# Shaping a minibinder against a GNAT family N-acetyltransferase

The starting design is a helical minibinder of 82 residues that sits against an acidic patch of loops and helix on its target, a GNAT family N-acetyltransferase. Every structure here is computed, and every effect on binding is inferred from those models rather than measured.

Target sequence: MHSPVFRAATLGDVDSCYAIEVESYEGDEAATREKIATRIQQYPDGFLCMELAGEVVGFINAGCAWEVVMSDEEFKELIGHDPKAPNVVIMSVVVHPKYQGKGYSSLLMKTFINSMKEKNKETIHLMCKERHIDLYKHFGYQYVKPSESDHGGMTWHEMVMKL

Starting design: DQREKVARQRRVLEKIMAELEESPYYDGRKVALASVVRYGIRVGPPGREEVLRERFKEKGFSPELLERALELLEKYEPELEQ

This is the structural model for those sequences.
């Protein structure tokens, strides 16, 4: 039985990460395979993979911004990303459904937070569904505001952690 | 200073969006339109038009709205260059 191993993603991880993304998010919430590949290619240091027995079972991916605009849809392709910028914007936080409810999401998030502290980042931002607000508060995130939607889509909520 | 550059871009975006929202060709998708215009601001003149044409087509924004956006970006370019 192996403990989880954490590492930056490589382009060899695109298909496995995309499969987890699709199984973990509903409808059009999942990033496309192309977006996953772009995120790995352009900022692997912001794409943390969690492995169990040599298999990727979860990940967090993010970019960095000088001004955080969580509604900026082009940022999902890292348009506006600058690795020198101090504000981290998480785009996906996933653990494969088979491994949920076992504390792996908490370990993944804490490992990611520590990694961003080591890189001297100032904040981490994410969006979550209402049912997860209290979960992220327990990690040390603070509630900001509900997200706007152009077409009355799913309600998401902005959260921020000061590092 | 990157923070000053970003603040300048934000102010220009706000001005452009205010004028685009007055266009008879504006279709109410404020967040999507702002995202595309912001991308055009970030790219700058030697590539901006190609990016905007591609994204406007992809998102289904009207050609008339695109031409207005390009006009406004040209109008406000001196403010971005400060």
């Amino acid at each position: 039985m192996h403990s989880p191993v954490f590492r930056a993603a490589t382009l060899g991880d695109v298909d496995s990460c995309y499969a987890i993304e699709v199984e973990s998010y509903e409808g059009d919430e999942a990033a496309t395979r192309e977006k996953i590949a772009t995120r790995i290619q352009q900022y692997p240091d912001g794409f943390l993979c969690m492995e169990l027995a040599g298999e990727v079972v979860g990940f967090i991916n993010a970019g960095c911004a000088w001004e955080v605009v969580m509604s900026d849809e082009e940022f999902k392709e890292l348009i506006g990303h600058d690795p020198k910028a101090p504000n981290v914007v998480i785009m996906s936080v996933v653990v494969h459904p088979k491994y949920q409810g076992k504390g792996y999401s908490s370990l993944l998030m804490k490992t990611f937070i520590n990694s961003m502290k080591e890189k001297n980042k100032e904040t981490i931002h994410l969006m979550c569904k209402e049912r997860h607000i209290d979960l992220y508060k327990h990690f040390g995130y603070q509630y900001v505001k509900p997200s706007e939607s152009d077409h009355g889509g799913m309600t998401w909520h902005e959260m921020v952690m000061k590092l | 200073d990157q923070r000053e550059k970003v603040a300048r871009q934000r102010r220009v975006l706000e001005k452009i969006m205010a004028e685009l929202e007055e266009s008879p060709y504006y279709d109410g998708r404020k967040v999507a339109l702002a995202s595309v215009v912001r991308y055009g601001i970030r790219v700058g003149p030697p590539g901006r038009e190609e990016v905007l044409r591609e994204r406007f087509k992809e998102k289904g924004f009207s050609p008339e709205l695109l031409e207005r956006a390009l006009e406004l970006l040209e109008k406000y370019e001196p403010e971005l260059e400060q």

The binder's first helix rests on the target's W66 and E67. Its second helix runs past the target's D150 and along the stretch from S71 to G80, while its third reaches the target's E74 and E77. Binder arginines form salt bridges throughout.

Each variant is built on the best design so far, called the parent sequence, and compared with it.

## 1. R29K/Y39W/R42W

Does R29K/Y39W/R42W improve the predicted fit with the target?

Result: No, predicted binding worsens.

The binder's loop residue R29 packs against the target's D150 and H151, whereas lysine only grazes D150. In helix 2, W39 keeps the tyrosine's contact with target I79 but loses E74. W42 still meets target G80 but gives up the salt bridge to D72 and the hydrogen bond to the I79 backbone.

Elsewhere, binder V31 and S35 gain packing while R3, R38 and R55 lose some. Neighboring tryptophans may fit this surface awkwardly, though no replacement is tested alone. The parent sequence stays.

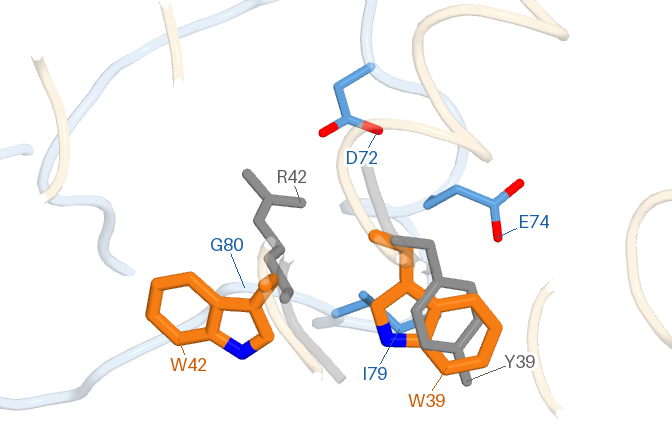
R42W and Y39W beside target D72, E74, I79 and G80, with old side chains in gray, new ones in orange and target residues in blue. Throughout, dashed lines are the polar contacts of just the one model drawn; some don't hold up in repeat predictions, and the text doesn't count them.

## 2. V6L/R42Y

Does V6L/R42Y reduce predicted binding to the target?

Result: Yes, sharply.

In the parent sequence, V6 in helix 1 lies against target E67, and R42 engages target D72, I79 and G80. Leucine lengthens the first side chain, while tyrosine trades the second's charge for an aromatic ring. The variant has no reliable placement on the target, so its contacts cannot show which replacement is responsible. Neither is kept.

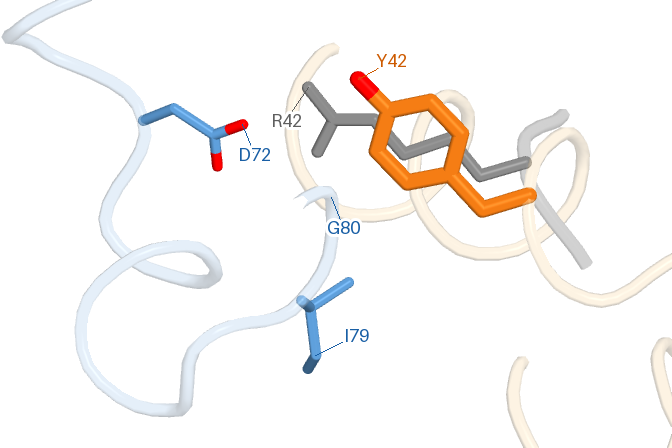
R42Y near target D72, I79 and G80.

## 3. R10K/A32F/R55W

Say we engineer R10K/A32F/R55W into the binder. Do the models predict a gain, a loss or no real change in binding?

Result: A large loss.

The binder's R10 originally forms a salt bridge with target E67, and R55 in helix 3 does so with E74 and E77. Lysine keeps the charge with less reach, but tryptophan removes it. Phenylalanine adds bulk where the backbone of binder A32 hydrogen-bonds to target D150. Lost charge pairing or crowding could explain why no convincing complex emerges, and the variant is dropped.

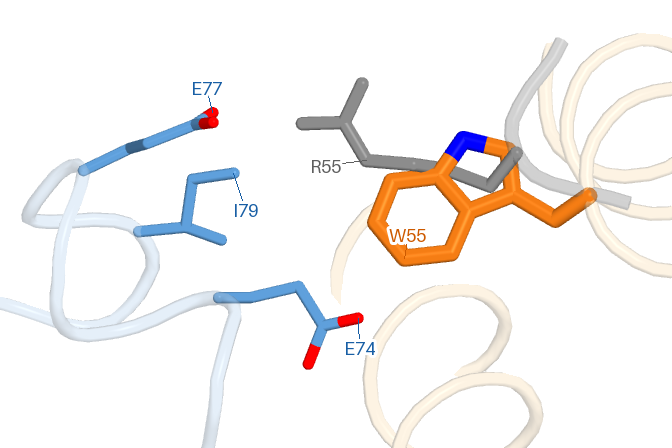
R55W near target E74, E77 and I79.

## 4. R10Y/V31N/R38W

If we swap in R10Y/V31N/R38W, is the binder expected to hold the target any differently?

Result: Yes, its predicted hold is far weaker.

Aromatic rings cannot reproduce the salt bridges from binder R10 to target E67 and from binder R38 to target D72. Asparagine also makes position 31 polar, where valine packs against target S71 and D150. The docking becomes uncertain, plausibly from these combined losses, and the parent sequence stands.

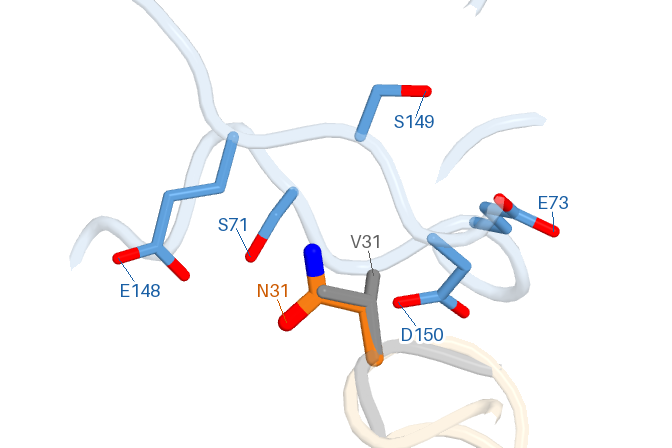
V31N laid onto the earlier design's pose, near target S71, E73 and E148 to D150.

## 5. R29Y/R55N

Does R29Y/R55N make the modelled interface more complementary?

Result: No, predicted binding is much worse.

Both replacements remove positive charge beside target acids: R29 lies against D150 and H151, and R55 pairs with E74 and E77. Asparagine is probably too short to span those glutamates, although the model offers no dependable arrangement in which to check. The variant is set aside.

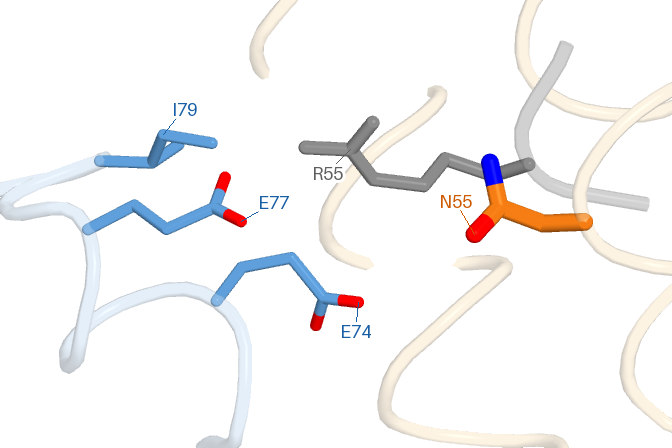
R55N near target E74, E77 and I79.

## 6. A32I/R55Y

Does A32I/R55Y weaken predicted binding?

Result: Yes, by a wide margin.

Isoleucine puts a branched, nonpolar group where the binder's backbone approaches target D150. Tyrosine can donate a hydrogen bond but lacks the charge that R55 offers target E74 and E77. Either could account for the failure to find a credible bound position, so the parent sequence keeps A32 and R55.

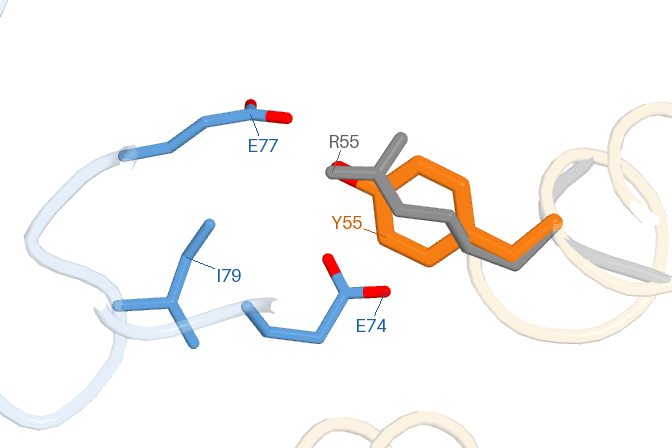
R55Y laid onto the earlier design's pose, near target E74, E77 and I79.

## 7. K30R/R42E

Suppose we build in K30R/R42E. Should predicted binding rise, fall or hold steady?

Result: It falls steeply.

The binder's K30 only brushes target D150, and arginine preserves its charge. R42E instead turns the salt-bridge partner of target D72 into another acid. Repulsion is a reasonable inference, but the replacements come together and the modelled placement is unreliable. Both are discarded.

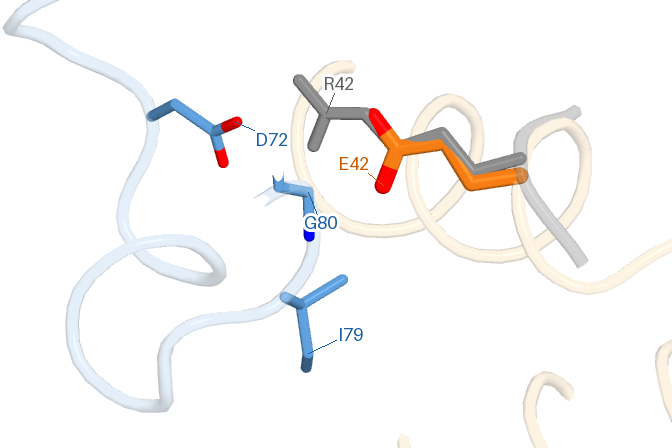
R42E near target D72, I79 and G80.

## 8. V31E/R38I

With V31E/R38I, does the binder's predicted grip change?

Result: Yes, it loosens greatly.

Glutamate brings negative charge to where V31 packs against target D150 and hydrogen-bonds to it through the backbone. Isoleucine removes R38's ability to pair with target D72. Helix 2 thus becomes a poorer electrostatic match for an acidic surface, which may be why no clear binding mode appears. The parent sequence is retained.

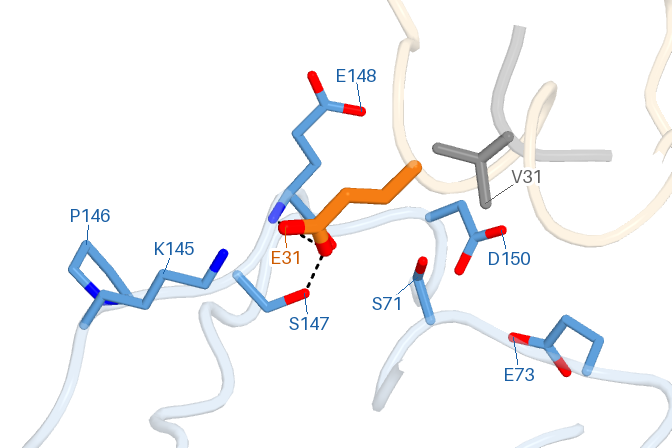
V31E near target S71, E73, E148 and D150.

## 9. R10L/R42A

Does R10L/R42A improve the computed match to the target?

Result: No, predicted binding drops heavily.

Leucine might preserve R10's packing on target E67, but not its salt bridge. Alanine removes both R42's charge and the reach that brings it to target I79 and G80. With the complex poorly defined, these possible costs cannot be separated, and the variant is not carried forward.

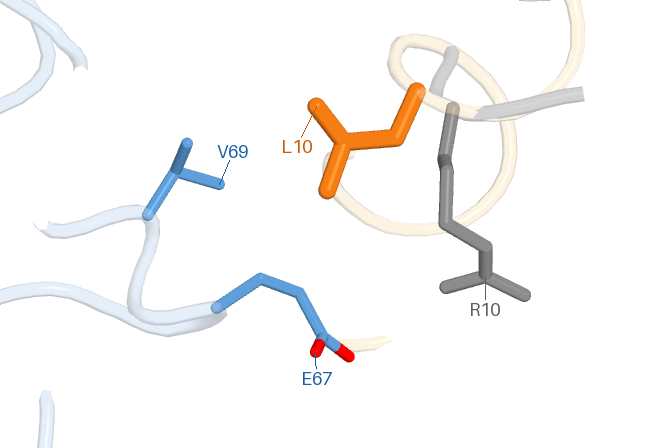
R10L near target E67 and V69.

## 10. R38Y/Y39L

Does R38Y/Y39L lower the expected affinity?

Result: Yes, substantially.

These neighbors in helix 2 do different jobs: R38 pairs with target D72, while Y39 packs against target E74 and I79. Leucine could still offer nonpolar contact, but tyrosine cannot supply the charge. That makes position 38 a suspect, though the variant yields no trustworthy interface to confirm it. The parent sequence remains.

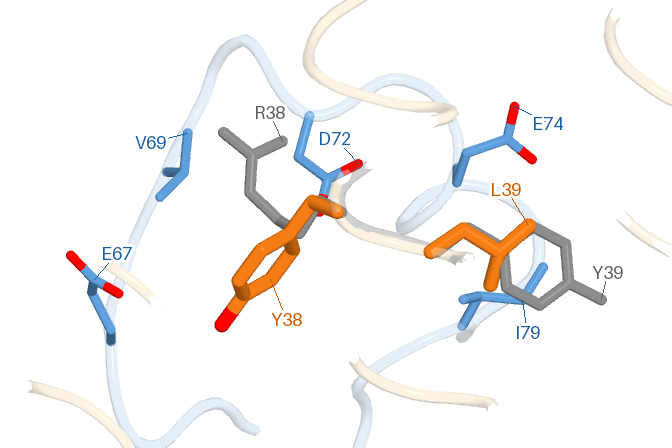
R38Y and Y39L laid onto the earlier design's pose, near target V69, D72, E74 and I79.

## 11. S35H/V36M/Y39Q

Say we introduce S35H/V36M/Y39Q. Is the prediction a gain, a loss or no real change in binding?

Result: A severe loss.

The binder's small S35 hydrogen-bonds to the backbone of target E73, and V36 skims target E74. Histidine and methionine need more room, while glutamine brings a polar amide toward target I79. Crowding along helix 2 is plausible, but the model does not settle on an arrangement that would show it. None of these replacements is kept.

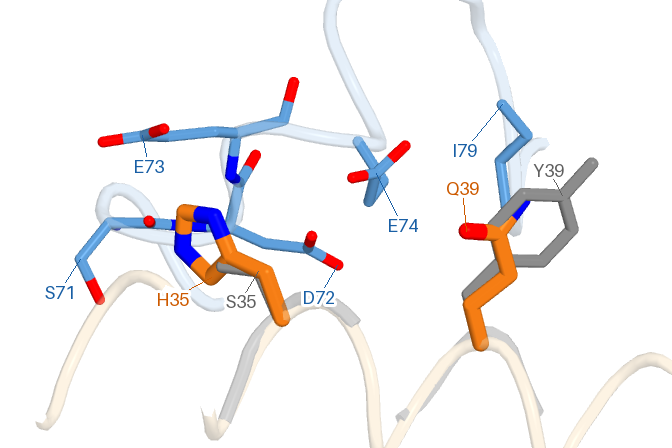
S35H and Y39Q laid onto the earlier design's pose, near target S71 to E74 and I79.

## 12. Q2Y/R3W

If we swap in Q2Y/R3W, does the modelled hold on the target differ?

Result: Yes, it is much weaker.

At the start of helix 1, Q2 and R3 both lie against target W66, and R3 forms a salt bridge with target E122. Aromatic rings could in principle stack on W66, yet no secure docking is found. Added bulk or lost charge may be responsible. The parent sequence is unchanged.

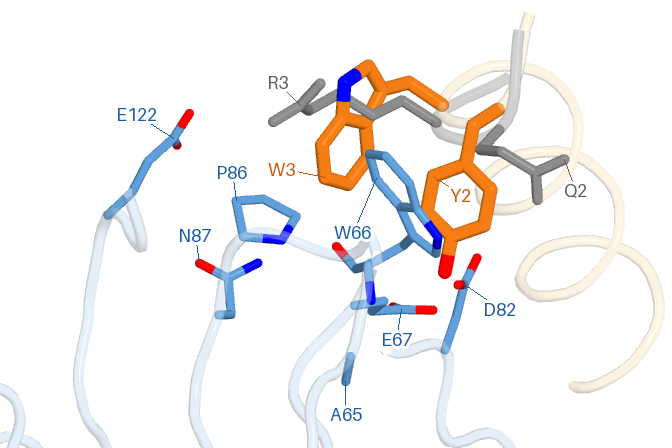
R3W and Q2Y laid onto the earlier design's pose, near target W66, E67 and E122.

## 13. Y39A/A69V

Does Y39A/A69V improve predicted complementarity at the interface?

Result: Yes, predicted binding improves.

Despite its size, A39 still packs against target E74 and I79. The binder's position 69, in helix 4, makes no consistent target contact as either alanine or valine. Meanwhile, binder V31 gains packing on target E148 and S149, and R42 on target I79.

Removing the ring may let helix 2 settle more snugly, which would fit the poorer variants carrying tryptophan, leucine or glutamine here. An indirect effect of A69V remains possible. This variant becomes the parent sequence.

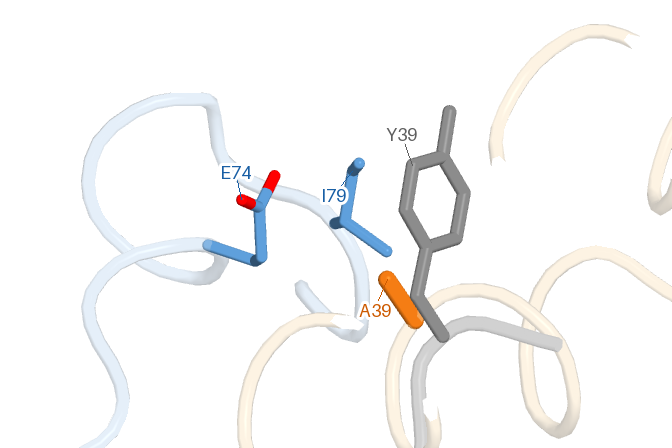
Y39A beside target E74 and I79.

## 14. V31I/K59L

Does V31I/K59L reduce predicted binding?

Result: Yes, markedly.

The binder's V31 now nestles against target E148, S149 and D150, where even isoleucine's extra carbon may be too much. K59 in helix 3 has only a marginal contact with target E74, but its charge could matter at a distance. The variant's placement is too uncertain to decide, and the parent sequence stays.

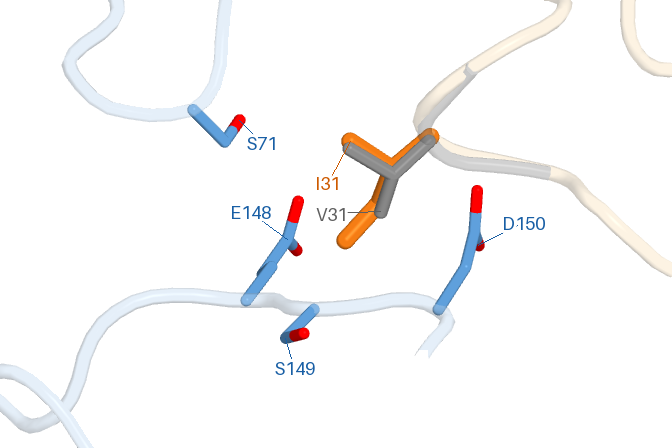
V31I laid onto the earlier design's pose, near target S71, E148, S149 and D150.

## 15. A32S/V43I

Suppose we add A32S/V43I. Is binding expected to gain, lose or stay the same?

Result: A predicted gain.

S32 keeps the backbone hydrogen bond to target D150 and adds another through its hydroxyl, a compact partner for a carboxylate. Further along helix 2, I43 packs against target I79, which valine hardly reaches. Both changes plausibly help, though their shares are unknown. They pass into the new parent sequence.

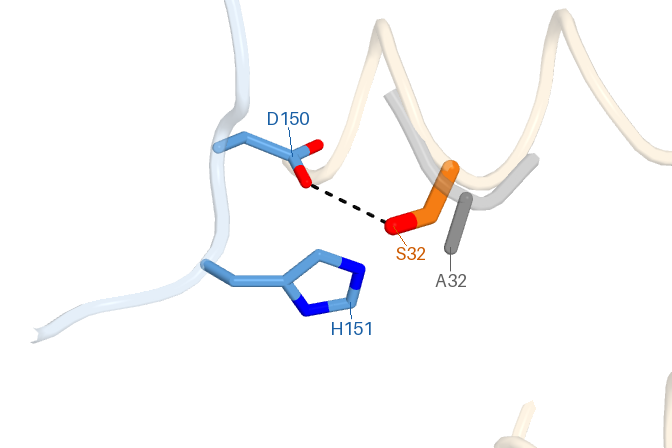
A32S beside target D150 and H151.

## 16. D1N/V36I/R42Y

With D1N/V36I/R42Y, is the binder predicted to hold on any differently?

Result: Yes, it holds on better.

Y42 keeps the packing on target I79 and G80 while giving up the D72 salt bridge and the hydrogen bond to the I79 backbone. Binder S35 gains packing on target D72, and binder R3 loses its packing on target W66. Like their predecessors, N1 has no consistent target contact and I36 only brushes target E74.

These contacts do not fully explain the gain. D1N removes a negative charge, which may help near an acidic target. R42Y also appears in the much poorer variant 2, so its effect may depend on the new neighbors A39 and I43, or V6L may be at fault there. All three replacements are kept.

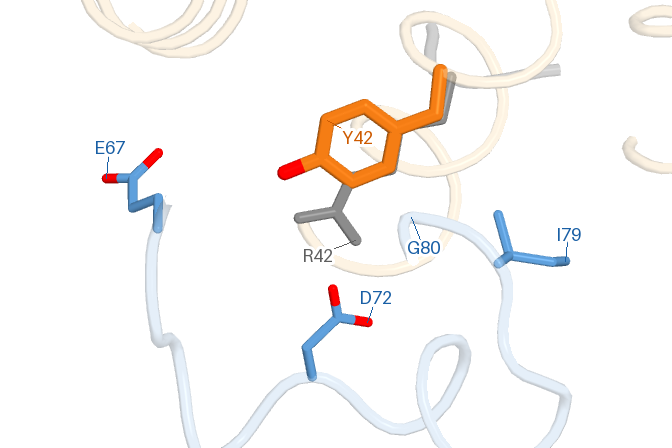
R42Y near target E67, D72, I79 and G80.

## What the predictions favor

The best design overall is variant 16, which carries D1N/A32S/V36I/Y39A/R42Y/V43I/A69V. Its interface is modelled with confidence, and its predicted binding is far better than the starting design's.

Final design: NQREKVARQRRVLEKIMAELEESPYYDGRKVSLASIVRAGIYIGPPGREEVLRERFKEKGFSPELLERVLELLEKYEPELEQ

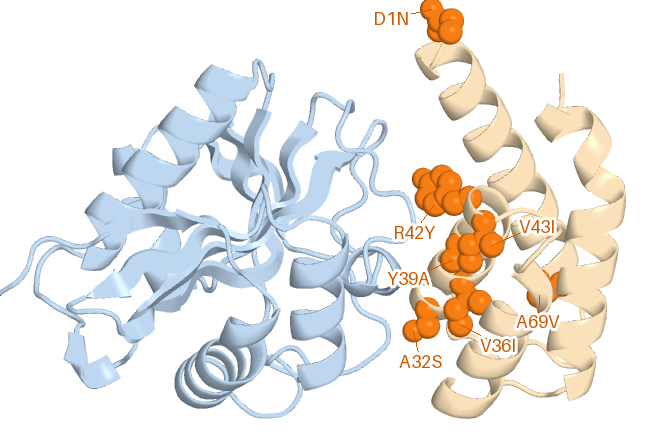
The whole final complex, with the target in pale blue, the binder in pale orange and side chains that differ from the start as orange spheres.

The predictions favor positive charge at binder positions 38 and 55. R38 pairs with target D72 and packs on target V69, while R55 pairs with target E74 and E77. Every variant replacing either arginine fares far worse, though always alongside other replacements.

Around target I79, the models favor nonpolar packing from a small A39, an aromatic Y42 and a branched I43, so the salt bridge at position 42 is dispensable in this setting. Small polar residues suit binder positions 32 and 35, where serines hydrogen-bond to target D150 and pack on target D72, respectively. In helix 1, Q2 rests on target W66, and the compact V6 on W66 and E67.

The binder's R10 and V31 are not among the final model's firm contacts, but no variant replacing them improves, so they are safer left alone. The predictions argue against new acids facing this acidic surface, neutral residues at binder positions 38 and 55, and bulky side chains at positions 32, 35 and 39.